Engineer: The target is a nucleotidyltransferase domain-containing protein from Chloroflexota, possibly just one domain of it: MPNQTVQQAIQMMVERLVARFDPEQIILFGSQARESANPASDVDLLVIMPFSGSKRAKQLEMRVALRDITIPKDIILATPDEVTRRRDIVGTIIRPALREGKVLYARSPE

The starting nanobody, numbered sequentially along its chain, is: DVQLQASGGGSVQAGGSLRLSCVASQNLRNFPVLGWYRQVPGSQRERVALIFRSSIGYAGSVEGRFTISRDNAKNSIYLQMNNLKPEDSAVYYCRAANGNNYWGQGTQVTVSS

Co-folded model of the target and the binder:
């Protein structure tokens, strides 16, 4: 489990991403999702949502929204269709994120 | 059961203002998600403004013009809409969510040029 300071930053990032982007899911993956994570490890978030236009531009918008939260972080954006296509493909970021990541937020069903 | 009653819509000329209200039948603290969405016939409902716990976010097309707020004592969510444009015309729906989604009945906003 992340330590309390990193956990508070993760919670703040999730709350801001949800309010500003209304995603379908946010998944914590990588080293911070593992029990042995140290505070210096990057926080890796997979944000799943539909979007139009450039993925790179939308990811930048998210990073700008979180810039005052200074812990090391990486934001990976994927559409739901992309997740469906790649969830079982070895070597993608999406597969291990879904298999070993921790779901931090999921939108309520309609 | 949770009920949301939306009101405050109407007709206004471009540049005008309206304030939407949504009264919930339960304590707003029961809902980590509170928001306003809008829908034009034939299109999907789109997010206008959202409160998630302590954070607030807006659609880019309304940022700087619209303000979402809440009054927990009145179990009410508000949307102050300033400098309205014809493209803001839509039915506006309030939303409250926890494990379930609850929607208001909608209130029509019509902005004429």
């Amino acid at each position: 489990m992340p330590n309390q300071t990193v956990q508070q930053a993760i919670q703040m990032m999730v709350e801001r991403l949800v309010a500003r982007f209304d995603p379908e899911q946010i998944i914590l993956f990588g080293s911070q999702a593992r029990e042995s994570a140290n505070p210096a490890s990057d926080v890796d978030l997979l944000v799943i949502m539909p979007f139009s236009g450039s993925k790179r531009a939308k990811q930048l918008e998210m990073r700008v929204a979180l810039r005052d939260i200074t812990i090391p972080k990486d934001i990976i954006l994927a559409t739901p269709d992309e997740v469906t296509r790649r969830r079982d493909i070895v070597g993608t970021i999406i597969r291990p994120a879904l298999r070993e990541g921790k779901v931090l937020y999921a939108r309520s069903p309609e | 059961d949770v009920q949301l009653q939306a009101s405050g819509g109407g007709s206004v000329q471009a540049g005008g203002s309206l304030r939407l209200s949504c009264v919930a039948s339960q304590n707003l603290r029961n809902f980590p998600v509170l928001g306003w969405y809008r829908q034009v016939p034939g299109s999907q409902r789109e997010r206008v403004a959202l409160i998630f716990r302590s954070s607030i976010g807006y659609a880019g097309s309304v940022e700087g013009r619209f303000t979402i707020s809440r009054d927990n004592a009145k179990n009410s969510i508000y949307l102050q809409m300033n400098n309205l444009k014809p493209e803001d015309s839509a039915v506006y729906y309030c939303r409250a969510a926890n494990g379930n989604n609850y929607w208001g009945q909608g209130t029509q906003v019509t902005v004429s040029s």

Analyst: Nothing here is measured in a lab; every structure and outcome is a computed prediction.

Engineer: In the model, does the first step, F52L with N98V and G99P, tighten or loosen the complex?

Analyst: It loosens it greatly, leaving no reliable pose. In the starting binder, F52 in CDR2 rests against the target's E15, V18, A19 and Y105. In CDR3, N98 makes a backbone hydrogen bond to target S108, and G99 grazes S108 and P109. Leucine may cover less of that patch, and proline may distort the loop, but the effects can't be separated.

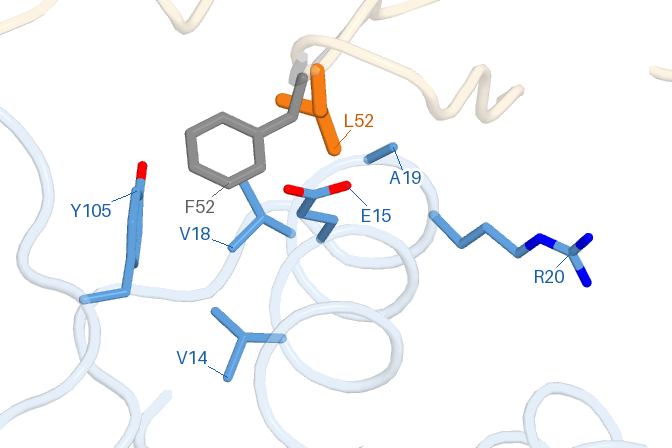
F52L, laid onto the earlier pose near target E15, V18, A19 and Y105, with the old side chain gray, the new one orange and target residues blue. These views use one predicted model apiece and draw its polar contacts as dashes; a bond that most other predictions lack is treated as absent in the text.

Engineer: Say we put F52W and N100A into the binder. Predicted gain, loss, or no real change?

Analyst: A large loss, with no dependable pose. N100 in CDR3 only brushes target S108, so I suspect the tryptophan, which may be too bulky for F52's place against the target helix. Neither mutation is isolated, though.

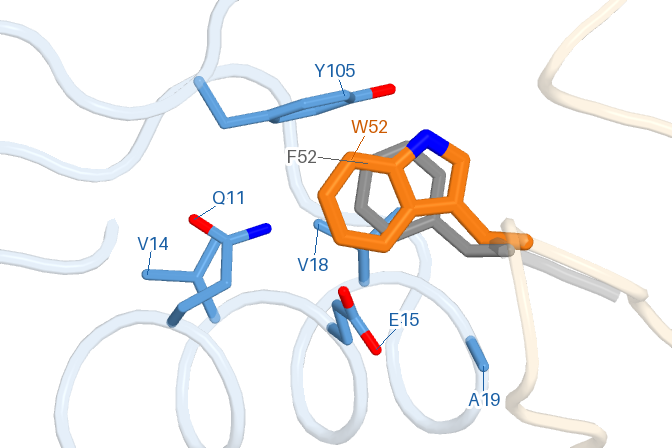
F52W beside target E15, V18, A19 and Y105.

Engineer: Is the variant with I56M, G57D and Y58R expected to bind worse?

Analyst: Yes, far worse; the model can't place it reliably. In CDR2, I56 and G57 only skim target A19 and R20, and Y58 makes no consistent contact. That explains little, though replacing a glycine and adding two charges might reshape the loop.

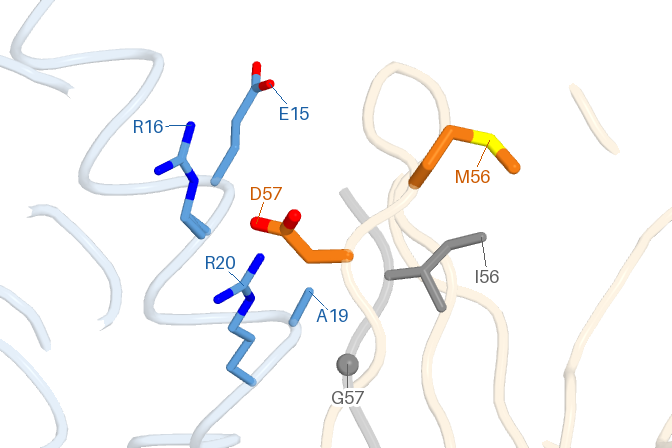
I56M and G57D, laid onto the earlier pose near target A19 and R20.

Engineer: Good or bad for predicted binding: S55E with G99N?

Analyst: Good, and this becomes the incumbent. The binder's S55 lies against target E15. Glutamate keeps that contact and also reaches target R16, forming a salt bridge. Position 99 grazes S108 and P109 as before, so the new charge pair is the likelier cause, although the mutations arrive together.

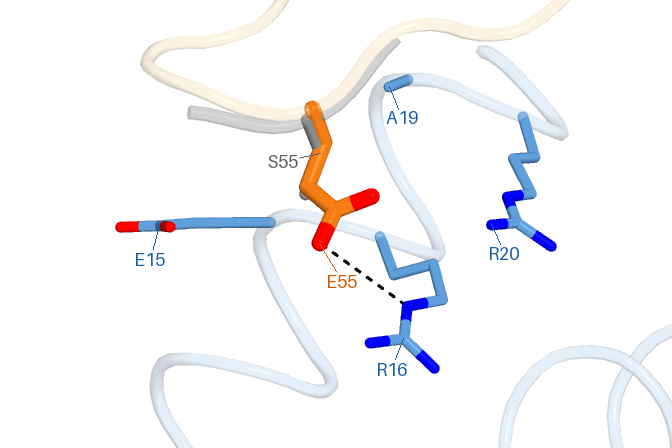
S55E beside target E15 and R16.

Engineer: Do R95N and N99H tighten or loosen the modelled complex?

Analyst: They loosen it sharply, and no trustworthy pose remains. R95 in CDR3 forms a salt bridge with target D22, despite lying near the target's positive R107. Neutral asparagine can't supply that charge pairing, which probably matters more than the change at the peripheral N99.

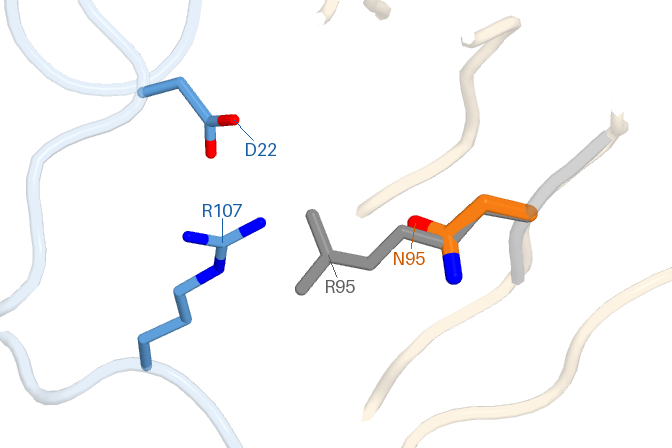
R95N, laid onto the earlier pose near target D22 and R107.

Engineer: Suppose we introduce L50R, F52L and N100Q. Does predicted binding gain, lose or hold?

Analyst: It loses heavily, and the binder shifts to a different pose. L50 in CDR2 sits against target V18, A19 and D22. Arginine there forms a salt bridge with D22, but gives up V18 and A19 and lies near the like-charged R107. L52 leaves the phenylalanine's patch for target R20, and position 100 now skims Y105. The extra salt bridge apparently can't make up for the lost hydrophobic packing.

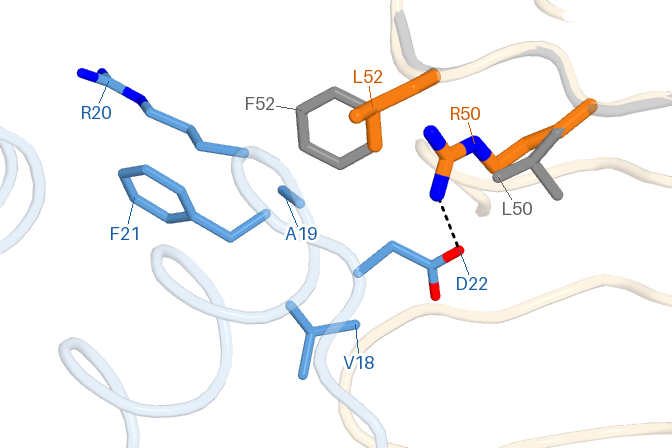
F52L and L50R near target V18, A19, R20 and D22, with the old binder laid onto the new pose.

Engineer: Is N101T predicted to bind worse?

Analyst: No, better, and it becomes the incumbent. Going into this step, N101 in CDR3 hydrogen-bonds to target E110. Threonine instead packs against E110, hydrogen-bonds to the backbone of S108, and makes a backbone-to-backbone hydrogen bond with P109. Its short, branched side chain may help align CDR3 with this target loop.

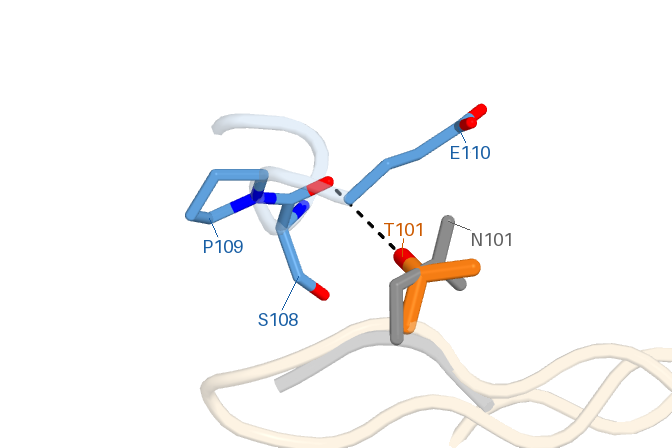
N101T beside target S108, P109 and E110.

Engineer: Good or bad in the model: L28I, R53K and N100R?

Analyst: Good, so all three carry forward. Position 28 in CDR1 has no lasting target contact either way. In CDR2, K53 still lies against target E15 but loses the arginine's salt bridge. R100 lightly touches target E110 as well as S108 and P109. Its positive charge may suit E110, but the contacts don't clearly explain the gain.

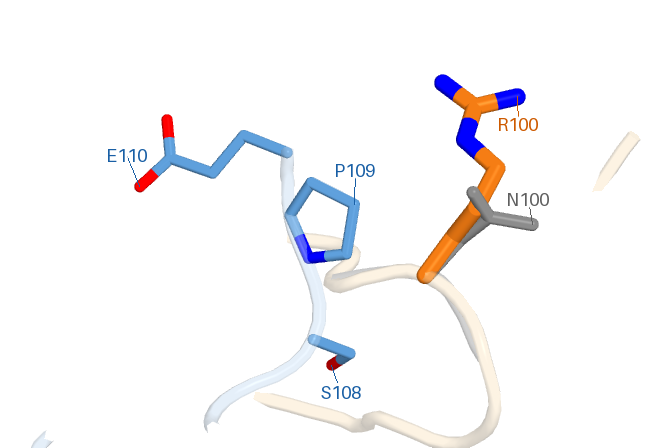
N100R beside target S108, P109 and E110.

Engineer: Does I56D alone make the computed complex tighter or looser?

Analyst: Much looser, with no credible pose. The binder's I56 hardly meets target A19 and R20, so lost contacts don't account for it. Isoleucine may support the shape of CDR2, or aspartate may be costly to shield from water there. Even a position with little contact can matter greatly.

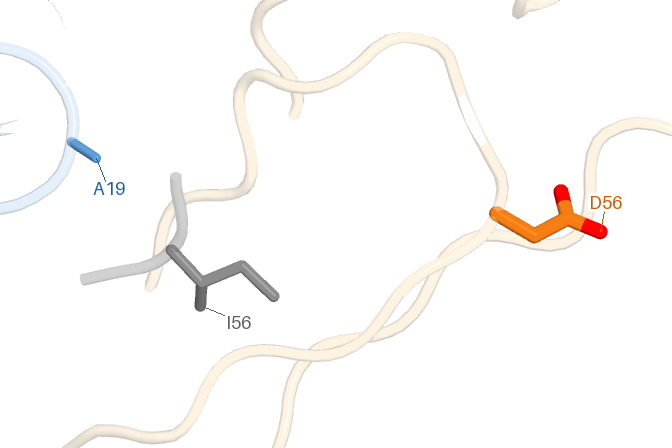
I56D, laid onto the earlier pose near target A19.

Engineer: Say we add F52Y, A97G and N99S. Gain, loss, or no real change in the prediction?

Analyst: No real change, so the incumbent stays. Tyrosine keeps the aromatic ring and the same target partners, E15, V18, A19 and Y105. In CDR3, G97 loses alanine's faint touch on target S108, while S99 skims S108 and P109 just as asparagine does.

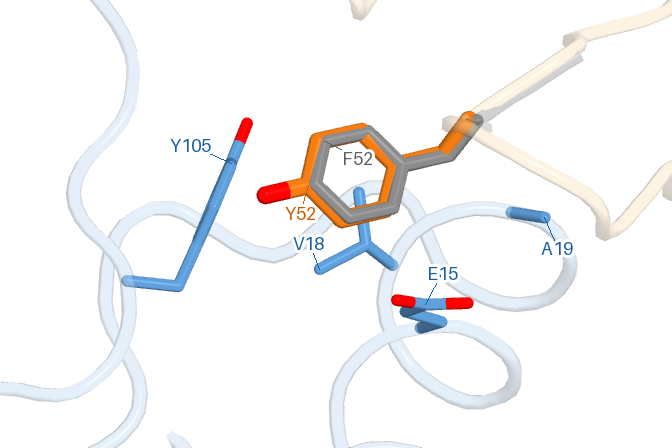
F52Y beside target E15, V18, A19 and Y105.

Engineer: Would N99S by itself be expected to bind worse?

Analyst: No, about equally. Both small polar side chains only graze target S108 and P109, so the asparagine's amide seems to contribute little.

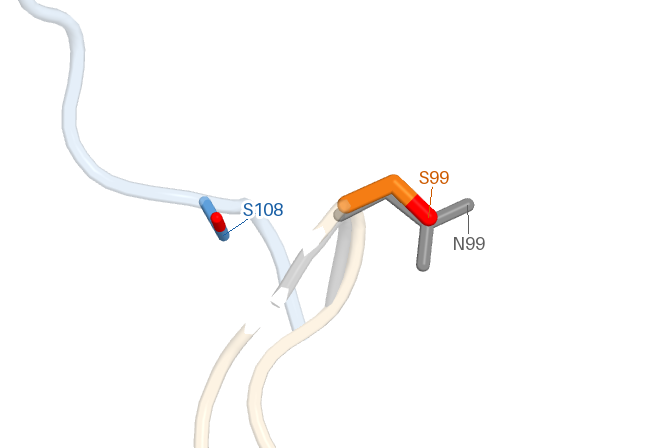
N99S beside target S108.

Engineer: Good or bad for modelled binding: L50V, E55D and R95Y?

Analyst: Very bad, and the pose becomes uncertain. Valine shortens the side chain that meets target V18, A19 and D22. Aspartate keeps the charge at 55 but has less reach toward target R16. Tyrosine removes the positive charge facing D22. Any or all could be responsible.

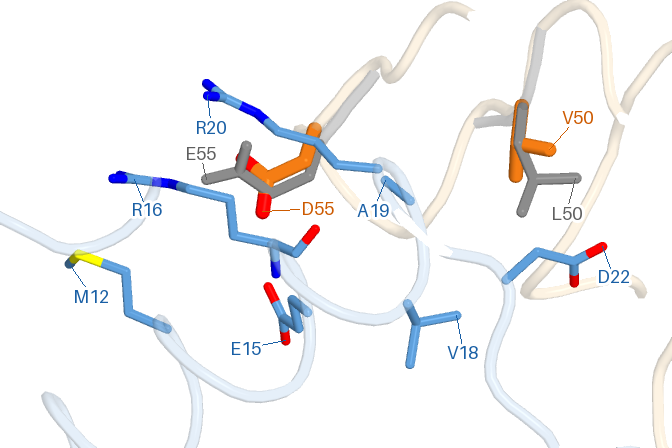
E55D and L50V, laid onto the earlier pose near target R16, V18, A19 and D22.

Engineer: Do F52Y and A97G, with N99 retained, tighten or loosen the predicted complex?

Analyst: Neither; it holds about as well. Y52 covers the same target patch, and G97 again drops the slight contact with S108. The binder's S54 gains a hydrogen bond to target E15, with no evident benefit.

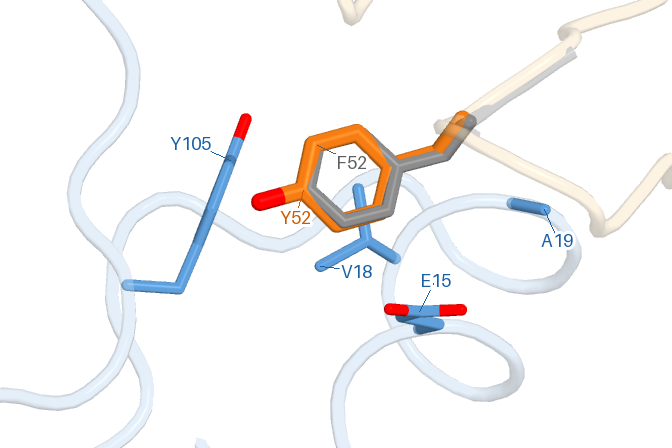
F52Y beside target E15, V18, A19 and Y105.

Engineer: Suppose we engineer in N98Y. Does the model show a gain, a loss or no real change?

Analyst: No real change. Position 98 bonds to target S108 through its backbone, and tyrosine preserves that, which probably explains why so different a side chain is tolerated. The binder's framework W103 stops packing against target E110, at no clear cost.

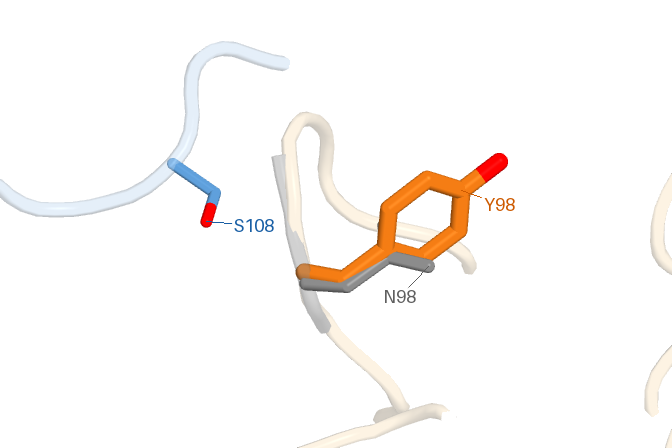
N98Y beside target S108.

Engineer: Is the reversion T101N predicted to bind worse?

Analyst: Yes, worse. Asparagine hydrogen-bonds to the backbone of target S108 and P109, but threonine's backbone-to-backbone bond with P109 and its packing on E110 are gone. W103 also loses its packing on E110, though N98Y suggests that alone is tolerable. Single mutations in both directions now favor threonine.

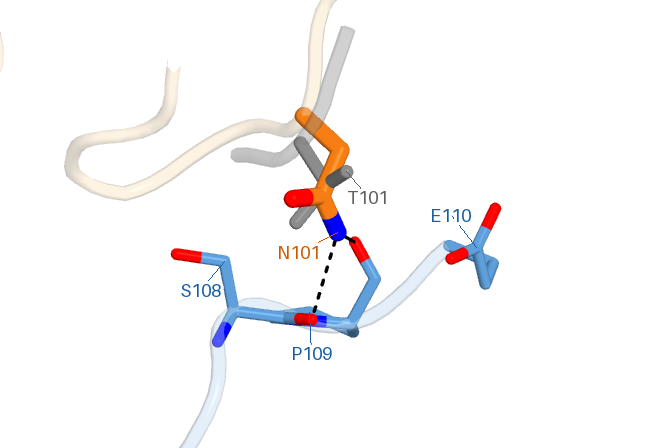
T101N beside target S108, P109 and E110.

Engineer: Good or bad for computed binding: F52Y, K53R and N99D?

Analyst: Neither. Y52 keeps its packing, and R53 lies against target E15 without recovering its earlier salt bridge. D99 still only brushes S108 and P109. The binder's S54 picks up a hydrogen bond to E15, but the incumbent stays.

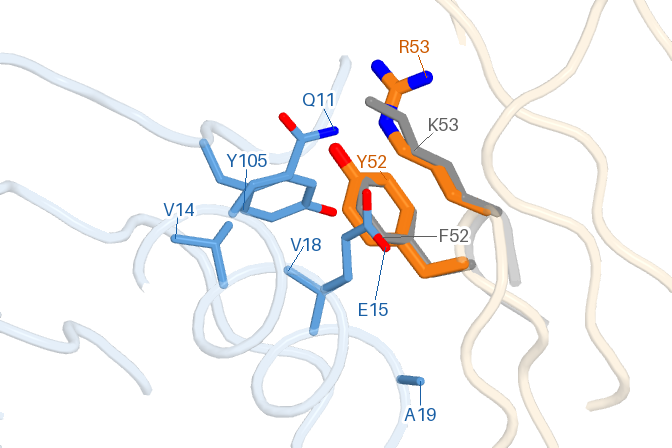
F52Y and K53R near target E15, V18, A19 and Y105.

Engineer: Does F52Y on its own tighten or loosen the modelled complex?

Analyst: Neither; it is essentially unchanged. The ring meets target E15, V18, A19 and Y105 with or without the hydroxyl, so the two aromatics look interchangeable here.

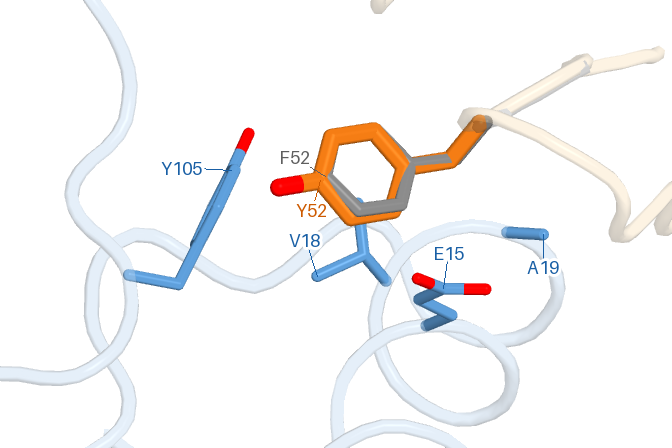
F52Y alone, beside target E15, V18, A19 and Y105.

Engineer: Say we combine L50V, G57S and R95F. Predicted gain, loss, or no real change?

Analyst: A large loss, without a reliable pose. Phenylalanine can't form R95's salt bridge with target D22, valine offers less reach toward V18 and A19, and serine may restrict the CDR2 backbone at 57. Blame is again hard to assign.

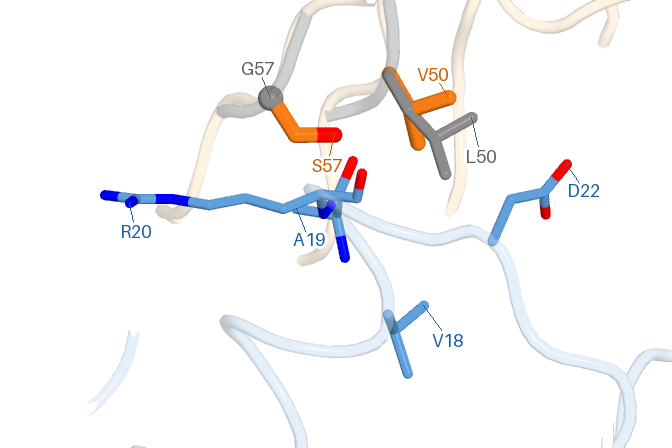
L50V and G57S, laid onto the earlier pose near target V18, A19, R20 and D22.

Engineer: Is the variant with L50I, F52W and N99D expected to bind worse?

Analyst: Yes, far worse, and the model settles on no clear pose. N99D appears earlier in a tolerated combination, which points toward the other two. Isoleucine branches closer to the backbone than leucine, and tryptophan is larger than phenylalanine, so either could spoil the fit over target V18 and A19.

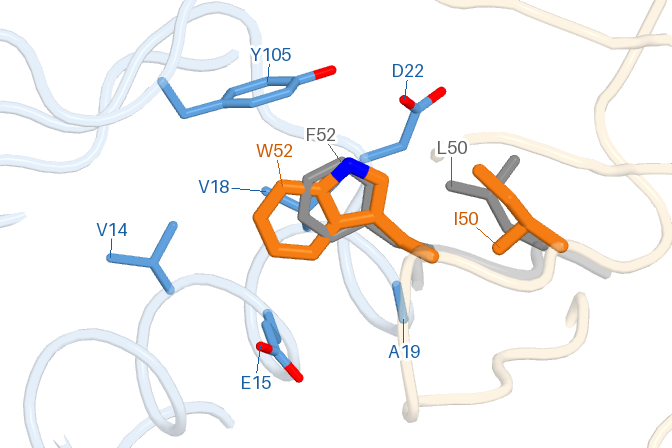
F52W and L50I near target E15, V18, A19, D22 and Y105.

Engineer: Which design comes out best overall?

Analyst: The incumbent carrying L28I, R53K, S55E, G99N, N100R and N101T. It has a confidently modelled interface and is predicted to bind far better than the start. Its sequence is: DVQLQASGGGSVQAGGSLRLSCVASQNIRNFPVLGWYRQVPGSQRERVALIFKSEIGYAGSVEGRFTISRDNAKNSIYLQMNNLKPEDSAVYYCRAANNRTYWGQGTQVTVSS

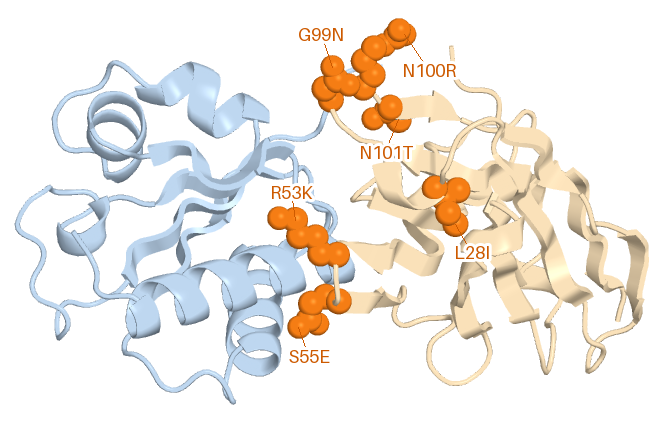
The whole final complex, with the target pale blue, the binder pale orange and side chains that differ from the start as orange spheres.

Engineer: So what does this target want from a binder?

Analyst: The predictions favor hydrophobic cover over the target's V18 and A19, with leucine at binder position 50 and phenylalanine or tyrosine at 52. Around that, they favor polar partners. Binder R95 pairs with target D22, framework Y37 hydrogen-bonds to D22, and framework R47 bonds to the backbone of R20. Glutamate at 55 reaches target R16, while lysine or arginine at 53 lies against E15.

Along the target's S108 to E110, the predictions favor threonine at 101, the best-isolated gain, alongside a backbone hydrogen bond from 98 and contact between W103 and E110. Position 98 accepts tyrosine, and 99 accepts several small polar residues.

They argue against aspartate at 56 and asparagine at 101. Replacing L50, G57 or R95, or putting leucine or tryptophan at 52, also looks best avoided: every such variant is predicted to bind far worse, although each carries other mutations too.